# Nanobody mutations against ribosomal protein bS6

Target, small ribosomal subunit protein bS6 from the Terrabacteria group: MCEYELVAIVNPEASDEIVAGKIDGVGQVITGRQGVVDDTRRWGKKRLAYPIKKYTEGHYSLVKFQLEPAYIGELRAMLESDVDVLRYIVVKRSK

Starting nanobody, numbered sequentially along the chain: QVQLVESGGGVVQAGGSLRLSCAASGSIYSLGLMAWYRQAPGNVRRLVAAINRDGSSTNYEDSVRGRFTISRDNAENTVSLQMNSLKPEDTAIYYCNVMVSERGSENYRNSWGQGTQVTVSS

Computed backbone of the complex, before any changes:
């Protein structure tokens, strides 16, 4: 397994419950593929460097996790299919 | 600090049942995703089942689906695994894994139990 970080930016108009549900959903995808979620953090609403779908802000969340590289594509596909996920970045952690 | 204590392991004949329990105690503001993992000798640790914070979504490894049931009791900060129709290949150390926040609702880290042995004899 490799270590990764996901930063996800969610629709600023989404409720706290919706944002929490999306982070839980990320965790379920990771664990369903024999991964492990190490920690999650909500950074709160932050200004975007550029507008996305006319929004100038978004809810930022961080997920640190372990997953086999072969399953990163499935995680990306789940995030890309979610209309409330404005942007995400997945990076492999350097050790 | 948060402690996770597993209980309910033991030796059972094939076809039998066991119920595992994992209780979280200590400085707990909130619990998120909870899961059971298992590790057989010479193998990597693998997911058995996971349950989200309100219990509305569960996930099972294919080999246990229909035989095992994960549940949680948020009033008691407990996750349980009902294991029915046990097979020798279910023999492993079972670990609970819980996302824990000690301060506020926005930061969670995983915590692991020390493990409980389950042995299924033929």
């Amino acid at each position: 397994m490799c270590e990764y970080e996901l930063v996800a930016i969610v629709n600023p108009e989404a409720s706290d419950e919706i944002v929490a549900g999306k982070i839980d959903g990320v965790g379920q995808v990771i664990t369903g593929r024999q991964g492990v979620v190490d920690d999650t953090r909500r950074w709160g609403k932050k200004r975007l460097a550029y507008p996305i779908k006319k929004y100038t802000e978004g809810h930022y969340s961080l997920v640190k996790f372990q997953l086999e590289p072969a399953y990163i594509g499935e995680l990306r596909a789940m995030l890309e299919s979610d209309v409330d996920v404005l942007r995400y970045i997945v990076v492999k952690r350097s050790k | 600090q948060v402690q996770l204590v597993e209980s309910g392991g033991g030796v059972v004949q094939a076809g039998g049942s066991l119920r595992l329990s994992c209780a979280a105690s200590g400085s707990i503001y909130s619990l998120g995703l909870m899961a059971w993992y298992r590790q057989a000798p010479g193998n990597v640790r693998r997911l058995v089942a996971a349950i989200n914070r309100d219990g509305s979504s569960t996930n099972y490894e294919d080999s246990v689906r229909g035989r095992f049931t994960i549940s949680r009791d948020n009033a008691e900060n407990t996750v349980s695994l009902q294991m029915n129709s046990l097979k020798p290949e279910d023999t492993a150390i079972y670990y609970c894994n819980v996302m824990v926040s000690e301060r506020g609702s926005e930061n969670y880290r995983n915590s692991w139990g020390q493990g409980t042995q389950v042995t299924v004899s033929s």

All structures and binding effects described here are computed predictions, and none has been measured.

## CDR3 and the target's strand

Q: What does the CDR3 mutation Y108R do to the starting design?

A: It is predicted to be beneficial, and the variant becomes the current lead. Tyrosine and arginine make the same backbone hydrogen bond with target Thr40, so this contact does not explain the gain. Elsewhere, binder Arg53 gains a salt bridge to target Glu17, binder Asn59 bonds to target Thr31, and binder Met99 reaches target Asp38. Binder Leu33 loosens its contact with the target's helix.

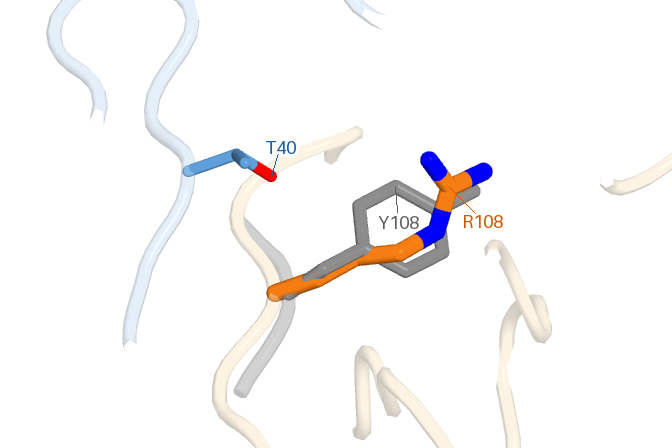
Y108R beside target Thr40, with the old side chain gray, the new one orange and target residues blue. Each close-up shows one of several predicted models, with close polar atoms joined by dashes; the text goes by what most predictions agree on, which may be fewer bonds.

Q: How does N110K, also in CDR3, compare with the current lead?

A: The mutation is predicted to be neutral and is not kept. Both residues lie against target Asp38 and pair with its backbone. Lysine replaces asparagine's additional hydrogen bond with a salt bridge, apparently an even trade.

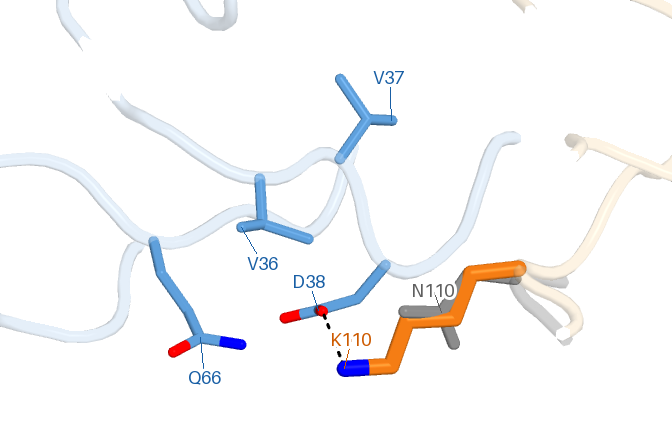
N110K with target Val36, Val37, Asp38 and Gln66.

## Binder positions 33 and 99

Q: What happens with L33I in CDR1?

A: The variant is much less likely to bind, by the model. Leucine only grazes target Gly27, Gln28, Thr31 and Val37, whereas isoleucine sits against Gly27 and Gln28 in the helix. Binder Asn110 gains a bond to the backbone of target Val37, but binder Asn59 loses its bond to target Thr31. Closer contact at one position may come at its neighbors' expense.

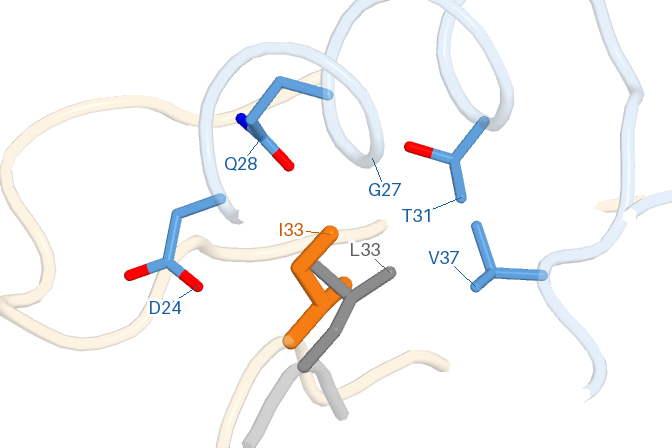
L33I with target Gly27, Gln28, Thr31 and Val37.

Q: What about an aromatic ring there, with L33F?

A: This mutation is expected to reduce affinity sharply. Phenylalanine also presses against target Gly27 and Gln28, while binder Ser57 and Asn59 each lose a hydrogen bond to that glutamine. The ring may disturb how CDR2 meets the helix.

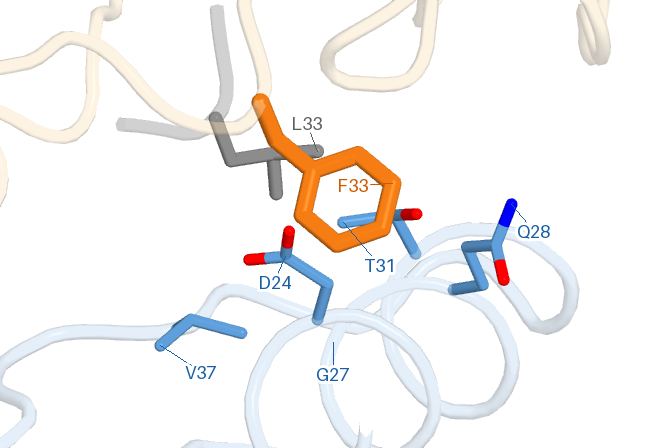
L33F with target Asp24, Gly27, Gln28 and Thr31.

Q: How does the CDR3 mutation M99H fare?

A: It is predicted to be strongly deleterious. Methionine lies along target Val37, Asp38 and Asp39, but with histidine the model cannot place the binder reliably. A flexible, nonpolar chain may follow this strand better than a rigid ring.

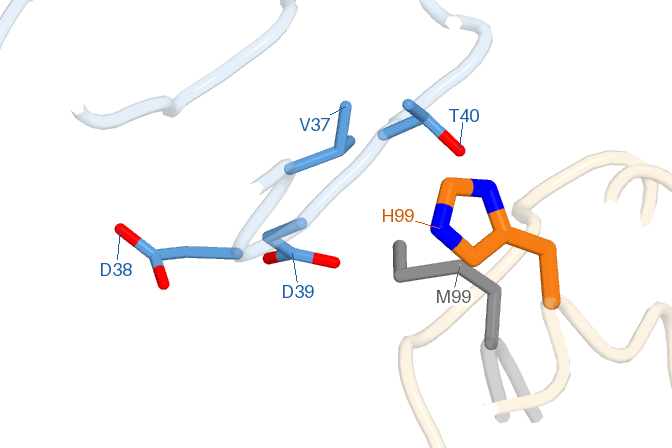
M99H with target Val37, Asp38, Asp39 and Thr40.

Q: Back in CDR1, what is the effect of L33V?

A: A large drop in affinity is expected. Leucine's light contacts with the target's helix and Val37 give way to an uncertain binding arrangement. Smaller, equally sized and larger hydrophobic replacements all do badly, which suggests that leucine's particular shape matters.

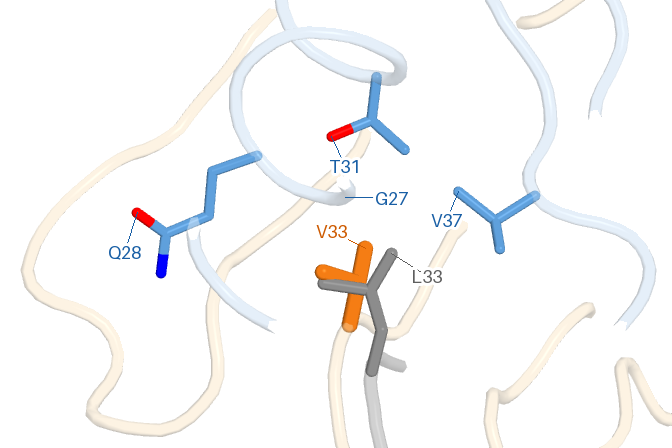
L33V with target Gly27, Gln28, Thr31 and Val37.

## CDR2 and CDR3 across the helix and strand

Q: What follows from combining I51M, S57R and N59D in CDR2 with N107Y in CDR3?

A: The combination is predicted to be deleterious. Binder Arg57 touches target Gln28 without serine's hydrogen bonds. Binder Asp59 keeps a bond to Gln28 but drops those to its backbone and to target Thr31, while position 51 stays marginal. Binder Tyr107 adds contact with target Asp39 but gives up a bond to the backbone of target Arg42.

Binder Arg108 gains a salt bridge to target Asp24, and binder Arg53 loses one to target Glu17. The thinner hydrogen bonding may explain the result, though no single mutation can be blamed.

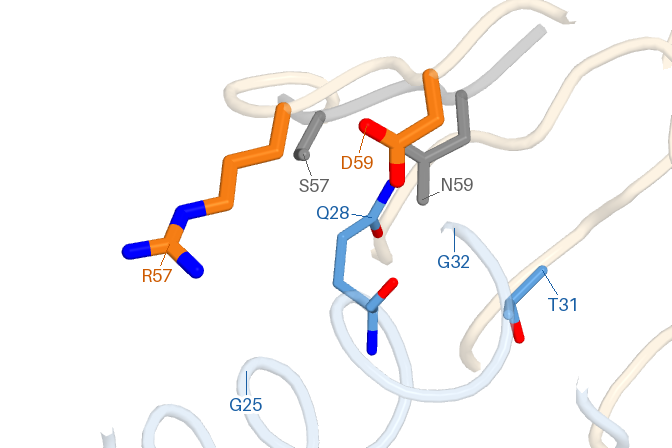
N59D and S57R with target Gln28, Thr31 and Gly32.

Q: What does M99F do in CDR3?

A: By the model, the variant is far less likely to bind. No dependable arrangement emerges once phenylalanine replaces the methionine lying along target Val37 to Asp39. Like histidine, it puts a ring in that space, so hydrophobicity alone seems insufficient.

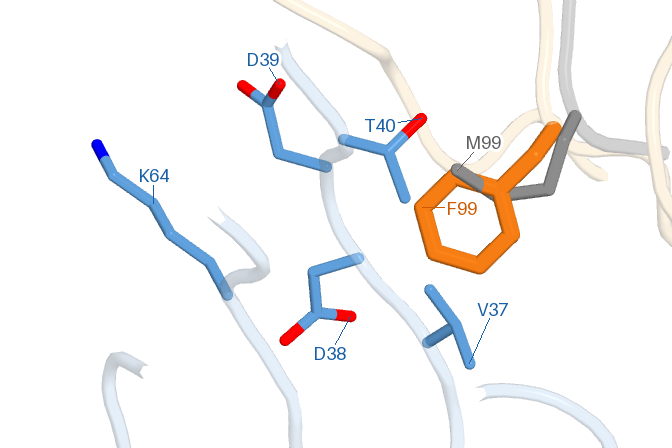
M99F overlaid on the earlier design's pose, with target Val37, Asp38, Asp39 and Thr40.

Q: How does the design respond to R109H in CDR3?

A: The mutation is expected to enhance affinity and joins Y108R in the current lead. Arginine forms a salt bridge with target Asp39 but also sits near the positive charge of target Arg41. Histidine, shorter and mostly uncharged, only brushes target Asp38 and Asp39. Relief from repulsion plausibly outweighs the lost salt bridge.

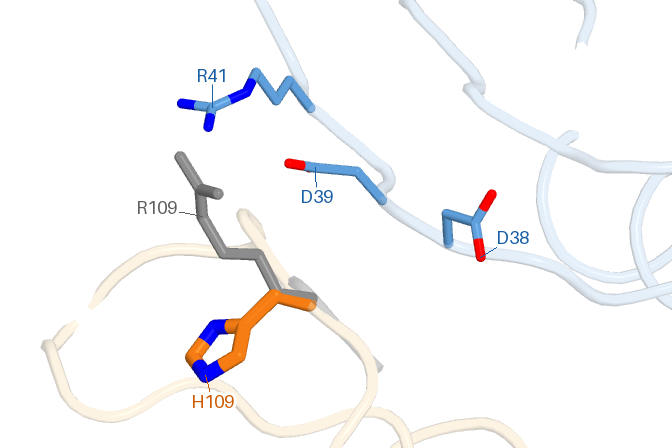
R109H with target Asp38, Asp39 and Arg41.

Q: What is the effect of L33S in CDR1, A50P and N52S in CDR2, and N110T in CDR3 together?

A: The set is predicted to be highly deleterious. The binder docks differently, and neither of its new serines holds a lasting contact, whereas binder Leu33 rests against target Val37 in the current lead. Binder position 50 moves from target Thr31 to Asp24, and position 110 from target Asp38 to Asp39 and Thr40. Threonine's new hydrogen bonds apparently do not compensate, but the mutations' effects cannot be separated.

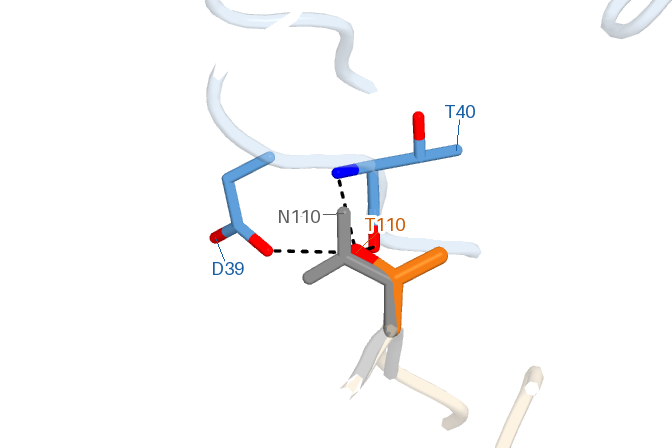
N110T with target Asp39 and Thr40, the old binder overlaid on the new pose.

## CDR3 between the helix and strand

Q: With His109 now in the binder, what does the reversal R108Y do?

A: It is expected to reduce affinity. The backbone bond to target Thr40 persists, and binder Glu106 gains backbone pairing with target Arg42. However, binder Asn107 loses its bond to Arg42, and binder Ala50 and Asn59 lose contact with target Thr31 and Gly32, respectively. As in the first step, arginine is preferred in this pose, apparently through indirect effects.

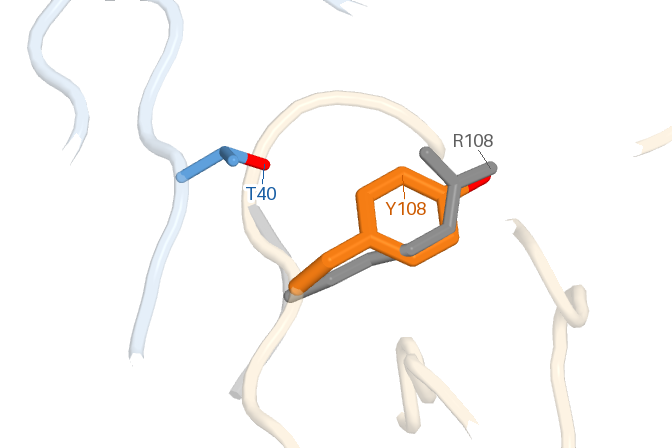
R108Y beside target Thr40.

Q: How does M99Y in CDR3 compare with the current lead?

A: The model makes this variant much less likely to bind. The binder shifts, with tyrosine meeting target Ile23 and Thr40 instead of methionine's stretch of strand. Binder Leu33 gains a backbone bond to target Asp24, and binder Arg108 forms a salt bridge with target Asp16. Binder Tyr37 switches its bond from target Gly35 to Val37, while bonds to target Gln28 and Gln34 are lost. The original pose seems unable to accommodate a ring at position 99.

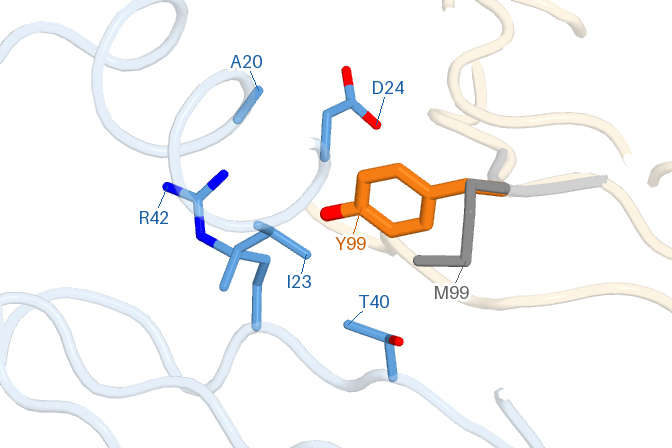
M99Y with target Ala20, Ile23, Asp24 and Thr40, the old binder overlaid on the new pose.

Q: What happens when Y29F in CDR1 is combined with M99Y, E106Y and R108Y in CDR3?

A: Together they are predicted to be beneficial, and this variant becomes the current lead. The binder shifts, with many of the same exchanges of bonds as in the previous step. Its Tyr99 now lies against target Ala20, Ile23 and Asp24 and bonds to the Ala20 backbone. Binder Tyr108 trades backbone pairing for a niche among target Val19, Ala20, Ile23, Thr40, Arg42 and Ser61, hydrogen bonding to the serine. Binder position 106 exchanges a salt bridge with target Arg42 for contact with target Asp16, and binder Phe29 just reaches target Glu17.

M99Y and R108Y are each predicted to be deleterious alone, so context matters. The rings may jointly fill the space between helix and strand, although this step cannot apportion credit among its mutations.

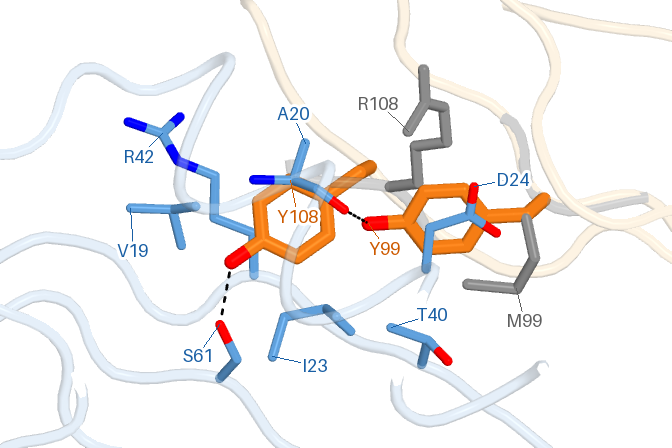
R108Y and M99Y with target Val19, Ala20, Ile23, Asp24, Thr40, Arg42 and Ser61, the old binder overlaid on the new pose.

Q: What do Y99F, Y106N, Y108R and N110Y, all in CDR3, do to this design?

A: They are expected to reduce affinity greatly. Binder Phe99 keeps the helix contacts but lacks the hydroxyl to bond with target Ala20. Binder Arg108 retains only Ala20 from tyrosine's niche, and binder Asn106 scarcely reaches target Asp16. Binder Tyr110 trades a bond to target Thr40 for one to the backbone of target Asp24, adding contact with target Gly27 and Val37. The vacated niche is a plausible cause, though not an isolated one.

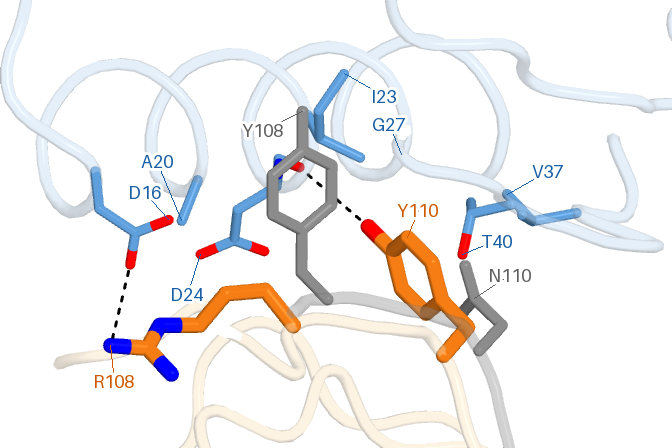
Y108R and N110Y with target Ala20, Asp24, Gly27, Val37 and Thr40.

Q: What is the effect of Y108F alone?

A: It is predicted to be strongly deleterious. Phenylalanine keeps the ring but removes the hydroxyl that bonds to target Ser61, and the model no longer settles on a binding arrangement. That bond probably helps seat the ring between helix and strand.

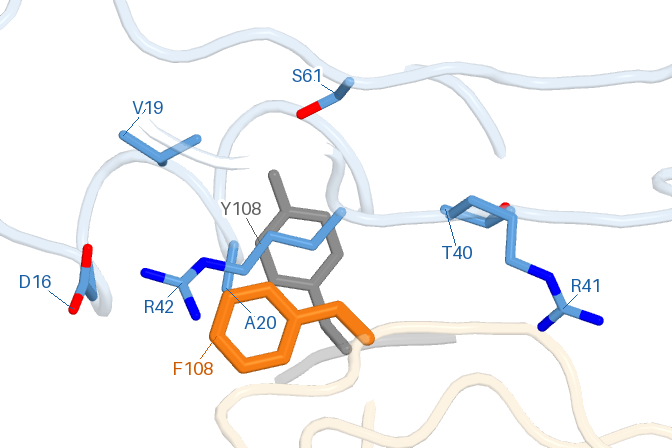
Y108F overlaid on the earlier design's pose, with target Val19, Ala20, Thr40, Arg42 and Ser61.

## The CDR loops around target Asp24 and Arg42

Q: How do G32T in CDR1, R53Y in CDR2, and Y106G and Y108W in CDR3 fare together?

A: This variant is far less likely to bind, by the model, and its placement is uncertain. The mutations remove binder Arg53's salt bridge to target Asp24 and add bulk at binder Gly32, close to that aspartate. They also take away the ring beside target Asp16 and put a larger one where tyrosine bonds to target Ser61. Any of these could contribute.

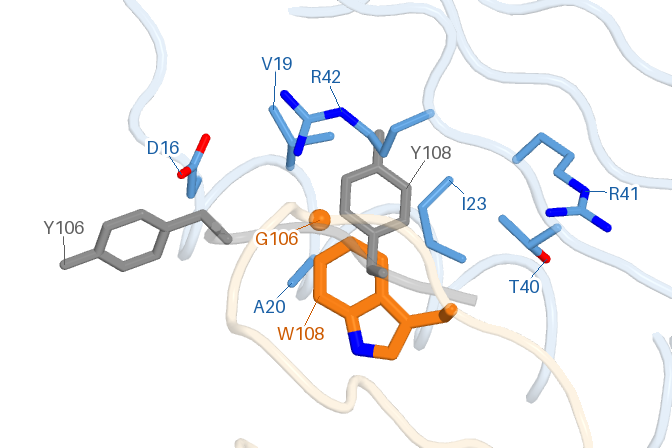
Y108W and Y106G with target Asp16, Val19, Ala20, Ile23, Thr40 and Arg42.

Q: What does Y99R do in CDR3?

A: Affinity is expected to fall steeply, and no reliable complex is predicted. Arginine could in principle pair with target Asp24, but it seems a poor substitute for a ring that covers nonpolar target Ala20 and Ile23 while bonding to the helix backbone.

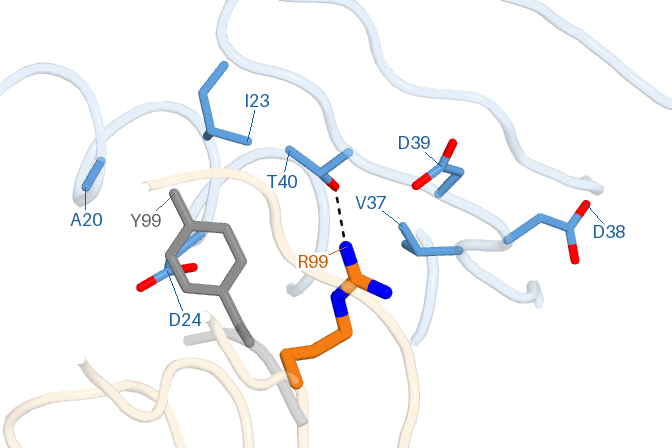
Y99R with target Ala20, Ile23, Asp24 and Thr40.

Q: What about L33I in CDR1 with Y99R, S101A and Y106Q in CDR3?

A: The combination is predicted to be severely deleterious, with no trustworthy pose. It alters binder Leu33, now resting on target Gly27, Gln28 and Thr31, along with the tyrosines facing target Ala20 and Asp16 and a serine that only skims Ala20. Y99R alone already gives a large predicted loss, so little can be inferred about the others.

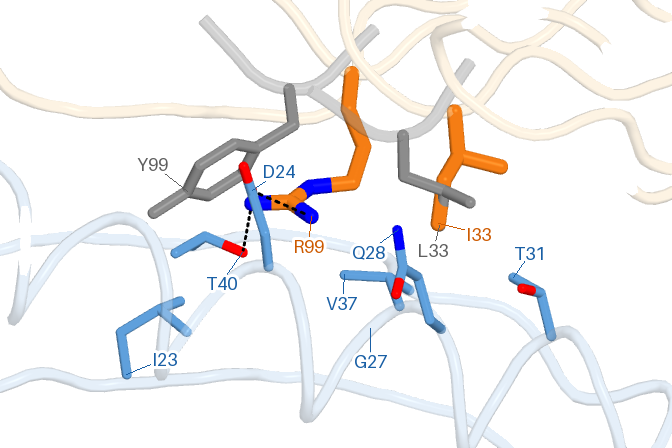
Y99R and L33I with target Ile23, Asp24, Gly27, Gln28 and Thr31.

Q: How does N107F in CDR3 affect the current lead?

A: The model finds the variant much less likely to bind and cannot position it with confidence. Asparagine makes only faint contact with target Arg42, so the contacts do not explain the loss. A bulky ring might disturb the loop between binder Tyr106 and Tyr108.

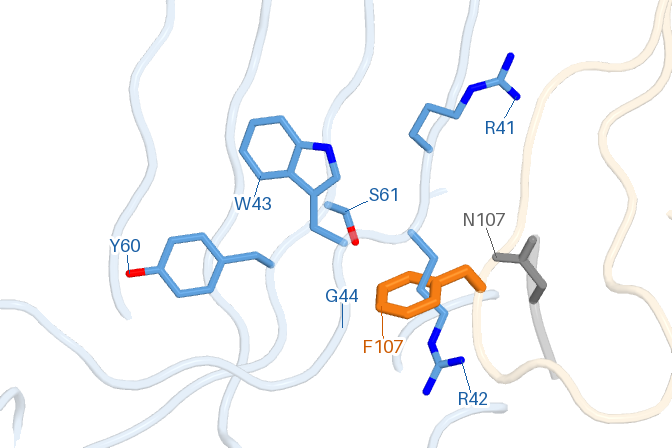
N107F overlaid on the earlier design's pose, with target Arg41, Arg42, Tyr60 and Ser61.

## What bS6 wants from a binder

The best design overall is the lead from step 13, which is far more likely to bind than the start, by the model, and has a confidently predicted interface. It carries Y29F, M99Y, E106Y and R109H, with position 108 back to its original tyrosine.

Its sequence: QVQLVESGGGVVQAGGSLRLSCAASGSIFSLGLMAWYRQAPGNVRRLVAAINRDGSSTNYEDSVRGRFTISRDNAENTVSLQMNSLKPEDTAIYYCNVYVSERGSYNYHNSWGQGTQVTVSS

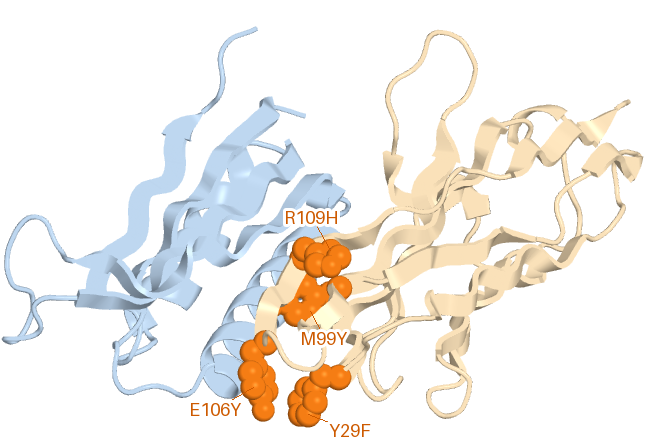
The whole final complex, with the target pale blue, the binder pale orange and side chains that differ from the start as orange spheres.

The predictions favor a binder that fills the space between the target's helix and strand with rings that also hydrogen bond. Binder Tyr108 reaches target Ser61, and its hydroxyl appears essential. Binder Tyr99 covers target Ala20 and Ile23 and bonds to the helix backbone. These tyrosines are favored as part of a set that includes Tyr106 and Phe29, whose individual worth is unknown.

Along the helix, the favored design keeps leucine at binder position 33, a positive Arg53 opposite target Asp24, and a polar Asn59 near target Thr31 and Gln34. Framework Tyr37 and Trp112 bond to the target strand's backbone. Histidine is preferred to arginine at binder position 109, at least in the original pose beside target Arg41.

The predictions argue against replacing binder Leu33 and, in the shifted pose, against arginine at 99 or phenylalanine at 107 or 108. They also caution against judging a mutation by a new salt bridge alone, or assuming that a residue suited to one pose will suit another.